Biochemist: The target is (d)CMP kinase, with the sequence MNILIDGVDASGKSTVAHKLSDKLNMLEVRGSSFELADCTNEELYKHFTKVANLDNAIIQRGIYSNRTYATLYQDYAILSHEQRTTIEDKFKDNTVVIYLTAPEETIINRLEERGDDYVTTDKVSSILGLYKTVMTDAISNSVAVLTYDTSKLSSDEIVEDIIKVIQEPEEHLSDE

The starting minibinder is QLSRSSPEFIQGVRDRVLERAERSVKAVEDGDKSVSDLDVWQLIFAEPDPERLARYKRALASLQ

The predicted pose of the binder on its target:
Amino acid sequence: MNILIDGVDASGKSTVAHKLSDKLNMLEVRGSSFELADCTNEELYKHFTKVANLDNAIIQRGIYSNRTYATLYQDYAILSHEQRTTIEDKFKDNTVVIYLTAPEETIINRLEERGDDYVTTDKVSSILGLYKTVMTDAISNSVAVLTYDTSKLSSDEIVEDIIKVIQEPEEHLSDE
Amino acid sequence: QLSRSSPEFIQGVRDRVLERAERSVKAVEDGDKSVSDLDVWQLIFAEPDPERLARYKRALASLQ
């Protein structure tokens, strides 16, 4: 199976992904980035199809990141609804999605502490709203989504809960 | 060990998330205001039954 970690910048994706890959012996993969903005639709669909057919991968950003930013910016490569649905149908067979979020003020403060993110700081409210819509649609399509507020839980607590939810009943809890 | 992947395995993860979220709704109905609204949101979008959907919407409203 794969784990897809998606959410707004400064939501804690990289920290959670690294800790999960270490604990679960999974391969970390970057599933999406702004470099995909200039792809053709066919190239974009081939890329996300390839990512969805991985195995034993922790994937940072995917189709949900793509839809969020392609909705926000002009001339950004986007999947059709049918293409997204086809990829989500594969997720129902092989993927658990981790949606990481935080309150707008928390995200803004984290971005400001990182330095010059002024381009994304004035967009944080819109990005959070788009992610909520995008992830609501995924949940409505029966994708297995685990949602965490990274202002309320530490990365260690989030990683522990993910492992607990994906592992089988109590007999599997003896590995300490 | 977690390399096994099937629709049944992925559905099992989804069912555990929904079951936990249902317990959260019950806790809200019993007066617990510390429950995360994200769990209740997940039930709202997964629930096809109008009566259960109305129950979950009331629980969400009581957290706001």

Structural biologist: Every structure and binding outcome here is a computational estimate, and none has been measured.

Biochemist: The first design is P7I. In the binder's first helix, P7 rests against target D93. What does isoleucine do?

Structural biologist: The replacement is predicted to be harmless, but no better, so the starting design remains the incumbent. I7 only grazes target K92 and D93, charged residues that probably offer little to a larger hydrophobic side chain.

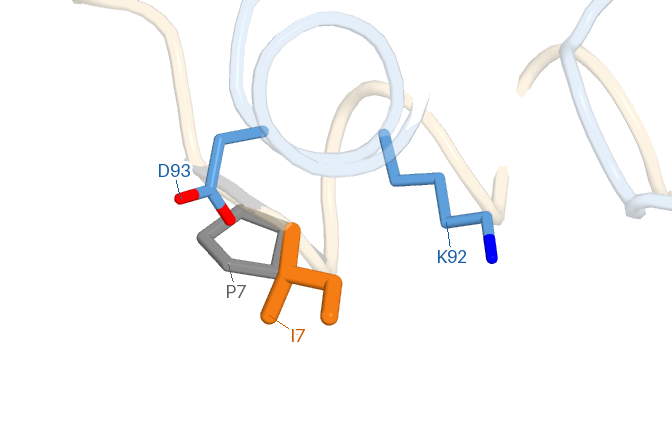
P7I beside target K92 and D93, with the old side chain gray, the new one orange and target residues blue. Throughout, dashed lines are the polar contacts of just the one model drawn; the text goes by what most predictions agree on, which may be fewer bonds.

Biochemist: L38, in the binder's second helix, has no consistent contact with the target. What about L38N?

Structural biologist: Computed binding hardly moves, and leucine stays. N38 lies against target Y148 and L153, while binder W41 and Q42 reach target T147 and binder F45 meets target Y99. More contact evidently need not mean a better interface.

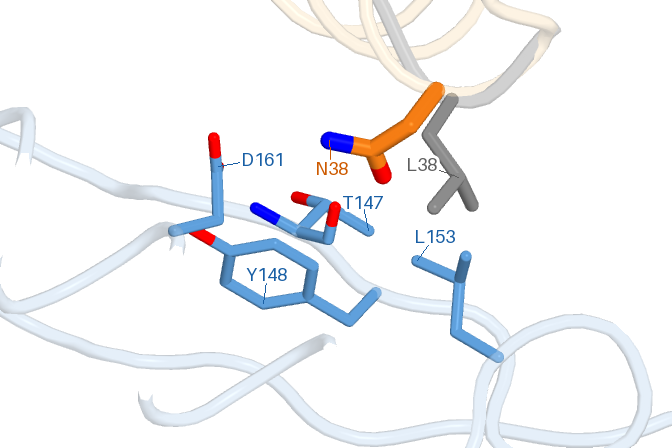
L38N with target T147, Y148, L153 and D161, the old binder overlaid on the new pose.

Biochemist: L2, in the binder's N-terminal loop, touches target L24. How does L2F fare?

Structural biologist: It is expected to leave affinity about the same, and is not kept. The ring retains target L24 and adds M26. That is a reasonable hydrophobic match, but a loose chain end may gain little from it.

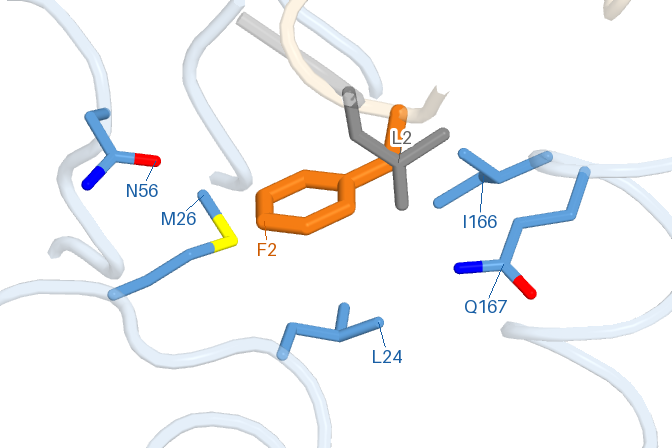
L2F with target L24, M26, N56, I166 and Q167.

Biochemist: P7A puts a small side chain where proline meets target D93. What follows?

Structural biologist: This is predicted to be neutral, so the incumbent stands. A7 still touches target D93. Elsewhere, binder L38 meets target D149, binder Q42 hydrogen-bonds to target T147, and binder F45 reaches target I139. With isoleucine and alanine both tolerated, the proline ring seems dispensable.

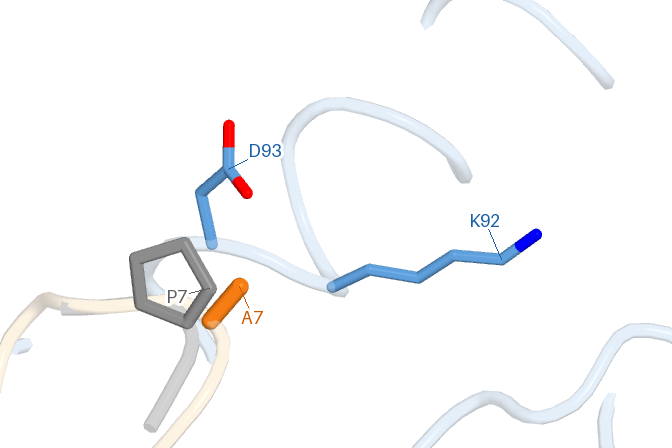
P7A beside target K92 and D93.

Biochemist: And L2M, with flexible methionine in place of the leucine against target L24?

Structural biologist: Computed binding holds steady, and the replacement is dropped. M2 settles on target I166 instead, perhaps trading one hydrophobic contact for another. Binder D37 also forms a salt bridge with target K152, and binder L38 touches target Y148 and D149, without evident benefit.

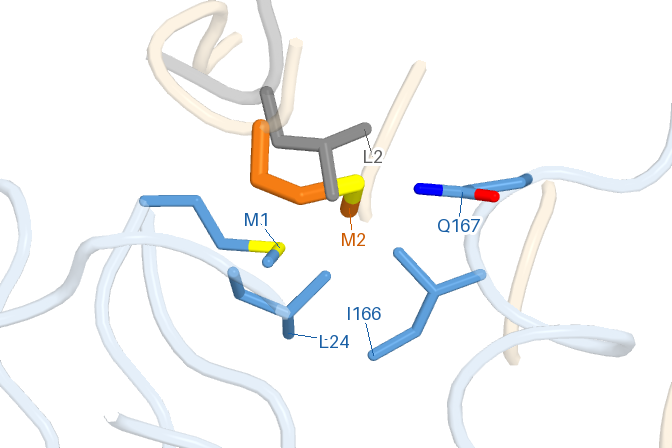
L2M with target M1, L24, I166 and Q167.

Biochemist: L2I moves the branch in that side chain, which touches target L24, closer to the backbone. Does it matter?

Structural biologist: It is predicted to be harmless, though it does not displace the incumbent. I2 has no lasting target contact, and binder S5 comes away from target M1. Neither contact appears to contribute much.

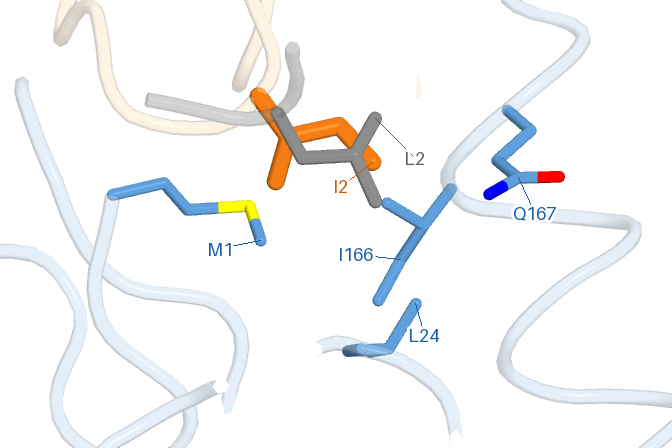
L2I with target M1, L24, I166 and Q167.

Biochemist: What about L2H, a polar ring for the leucine beside target L24?

Structural biologist: Expected affinity is essentially unchanged, and L2 remains. H2 finds no stable partner, binder S5 leaves target M1, and binder I10 leaves target D93. Such varied side chains fare alike here that position 2 probably carries little of the interface.

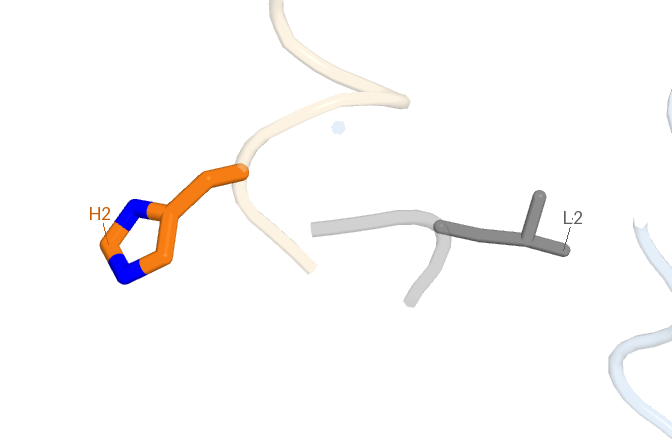
L2H, with the old binder overlaid on the new pose and no target residue near enough to show.

Biochemist: F9, in the binder's first helix, leans on target M1. What does F9Y bring?

Structural biologist: It is predicted neither to strengthen nor to weaken binding, so it is left behind. Y9 keeps the contact with target M1 and hydrogen-bonds to the backbone of target I166. That bond may merely repay the hydroxyl for giving up water.

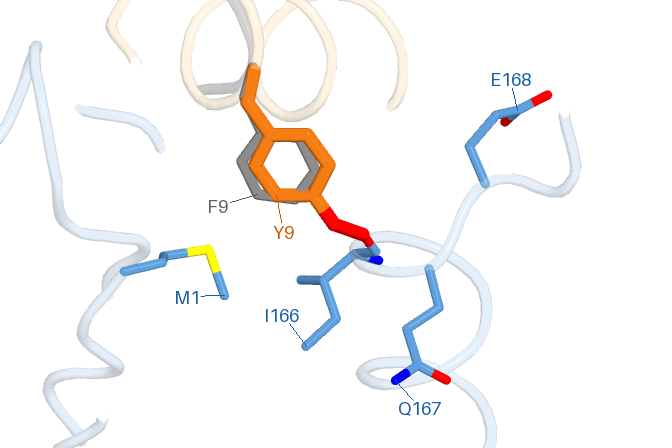
F9Y with target M1, I166, Q167 and E168.

Biochemist: R20, further along that helix, forms a salt bridge with D161 on a target helix. What happens with R20N?

Structural biologist: Computed binding goes down sharply, and the incumbent keeps its arginine. The complex cannot be placed with confidence, so I cannot describe new contacts. Asparagine is short and uncharged, and losing the salt bridge plausibly removes an anchor.

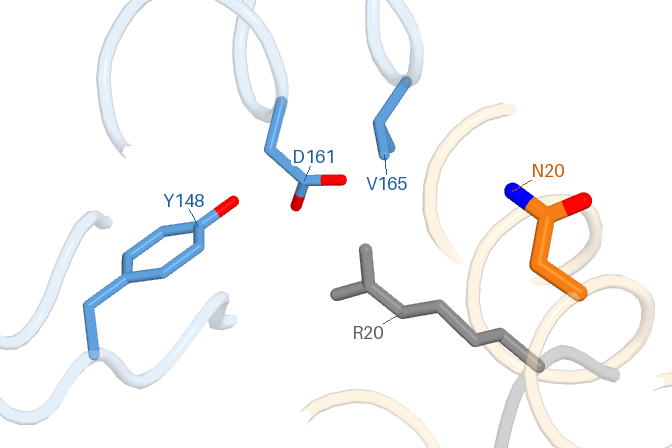
R20N with target Y148, D161 and V165.

Biochemist: S5 sits in the binder's N-terminal loop, against target M1. How about S5D?

Structural biologist: The prediction is for little change in binding, and serine stays. D5 hydrogen-bonds to the backbone of target M1 but sits near target D55, so repulsion between the acids may cancel the gain. Binder L38 also touches target Y148.

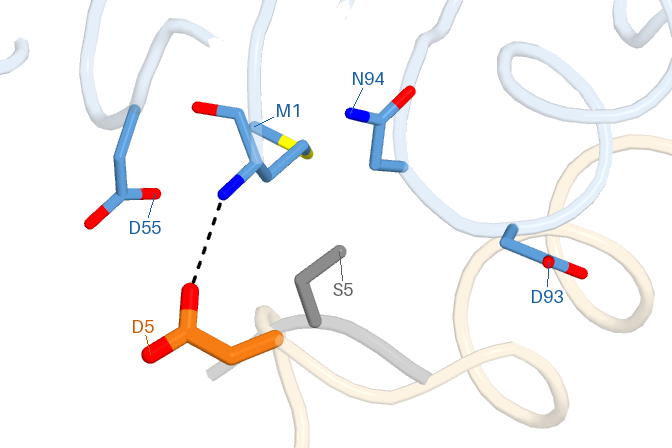
S5D with target M1, D55, D93 and N94.

Biochemist: Q42, in the binder's second helix, just brushes V145 on a target strand. What does Q42A do?

Structural biologist: It is predicted to improve binding greatly, and this design becomes the incumbent. A42 itself only skims target I139, but the binder shifts position. Its R20 now lies against target V165, its D37 forms a salt bridge with target K132, and its L38 meets target Y99, while its S5 leaves target M1. Removing a long polar side chain may let the helix settle better against this partly hydrophobic surface.

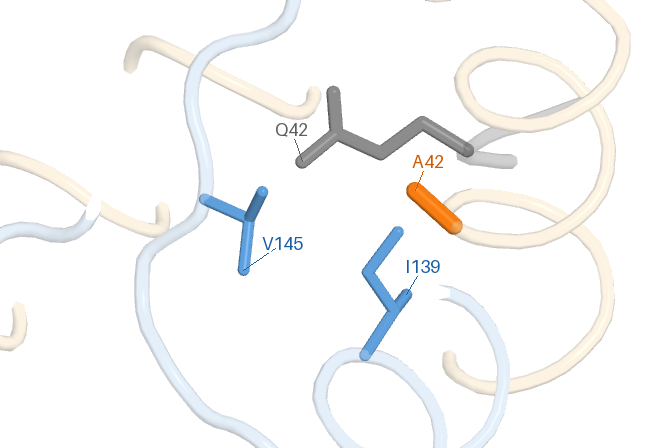
Q42A beside target I139 and V145.

Biochemist: On that Q42A background, binder R20 pairs with target D161 and touches V165. What is the effect of R20E?

Structural biologist: It is expected to reduce affinity severely, and is rejected. E20 holds no consistent target contact. Reversing the charge removes the salt bridge and would bring an acid toward target D161, which likely repels it.

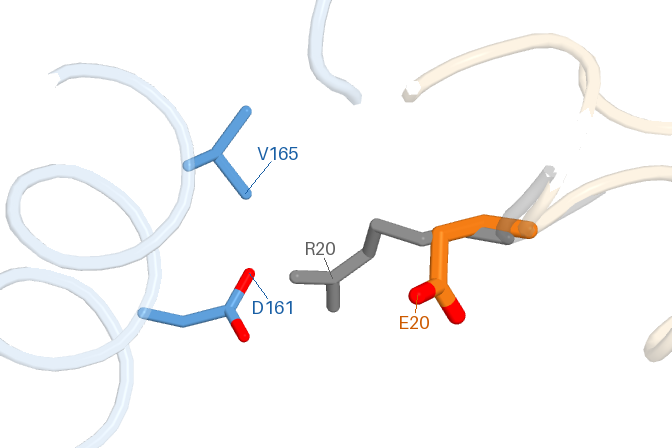
R20E with target D161 and V165.

Biochemist: D37, in the binder's second helix, lies against target K132 and forms a salt bridge with it. And D37G?

Structural biologist: That is predicted to be very harmful, so aspartate stays. G37 has no steady partner, binder R20 loses target V165, and binder F45 loses target T136. The lost charge pair is a likely cause, but glycine can also loosen a helix, and this design cannot separate the two effects.

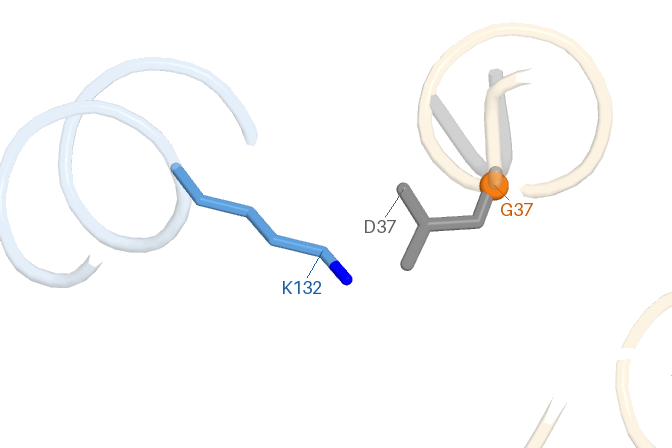
D37G with target K132.

Biochemist: R20Y puts an aromatic ring where arginine meets target D161 and V165. How does it compare?

Structural biologist: It is predicted to weaken binding, though less drastically than glutamate, and Q42A remains the incumbent. Y20 touches both target residues but cannot form the salt bridge. Binder R16 gains target P169, and binder I10 loses target K92. Asparagine, glutamate and tyrosine all lack the positive charge, which suggests that packing only partly makes up for it.

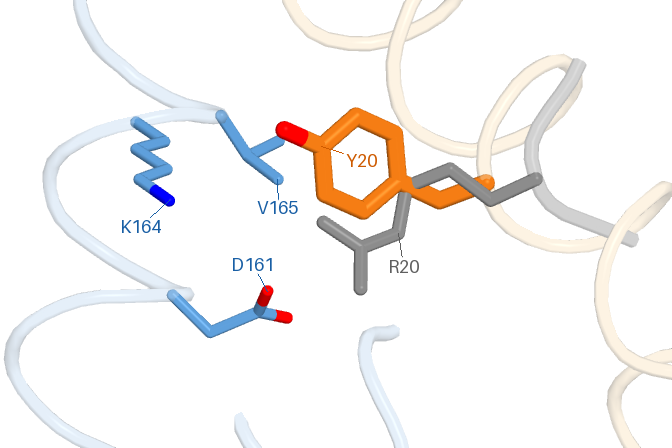
R20Y with target D161, K164 and V165.

Biochemist: R4, in the binder's N-terminal loop, lightly touches target M1, L24 and Q167. What about R4K?

Structural biologist: Computed binding stays about level, and arginine is retained. K4 makes no persistent target contact, so those glancing touches probably count for little in this pose.

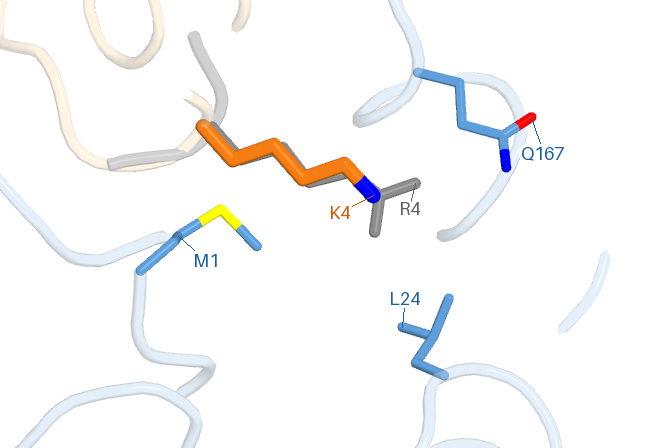
R4K with target M1, L24 and Q167.

Biochemist: A46, in the binder's second helix, has no regular contact with the target. What does A46I do?

Structural biologist: Computed binding goes up by a wide margin, making this the new incumbent. I46 has no regular target contact either. Instead, binder R4 forms a backbone-to-backbone hydrogen bond with target M1 and bonds to the backbone of target L24, and binder V13 meets target M1. Binder P7 leaves target D93, and binder I10 leaves target K92 and N94. Isoleucine might alter the binder's own packing, but the contacts do not explain how it acts.

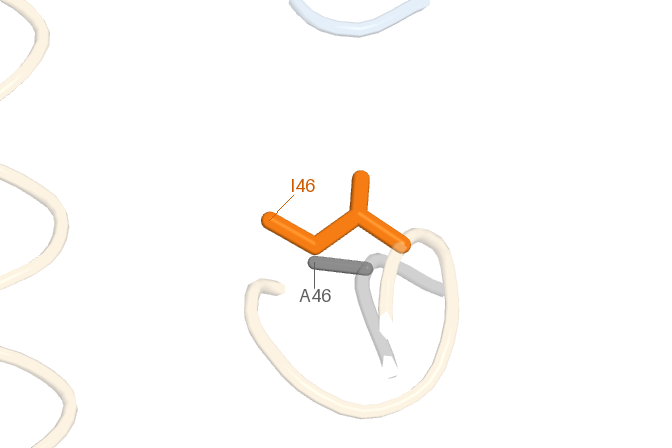
A46I, with no target residue near enough to show.

Biochemist: Which design comes out best overall?

Structural biologist: Q42A/A46I, which has a confidently modelled interface and is predicted to bind far better than the start. Its sequence is QLSRSSPEFIQGVRDRVLERAERSVKAVEDGDKSVSDLDVWALIFIEPDPERLARYKRALASLQ

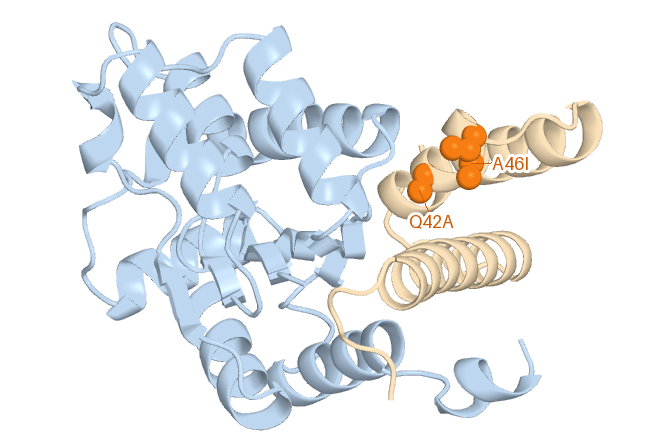
The whole final complex, with the target pale blue, the binder pale orange and the Q42A/A46I side chains as orange spheres.

Biochemist: So what does this target want from a binder?

Structural biologist: The predictions favor two charged anchors with hydrophobic packing around them. Binder position 20 does best with arginine, which pairs with target D161 and, in the final model, also lies against target L146 and Y148 and hydrogen-bonds to Y148 and the T147 backbone. Position 37 favors aspartate facing target K132, although only glycine is compared with it.

In the binder's first helix, F9, I10, V13 and V17 together cover target M1, I166, A144 and L146, while R14 and R16 hydrogen-bond to the target backbone. In the second, L38 and F45 together cover target Y99, T136, I139 and S140. These look suited to their sites, though most are never varied.

The predictions also favor alanine over glutamine at binder position 42 and, alongside it, isoleucine over alanine at 46, both apparently acting indirectly. They argue against neutral or acidic residues at 20 and glycine at 37, and show little to gain from the replacements tried at 2, 4, 5, 7, 9 and 38, even those that add contacts.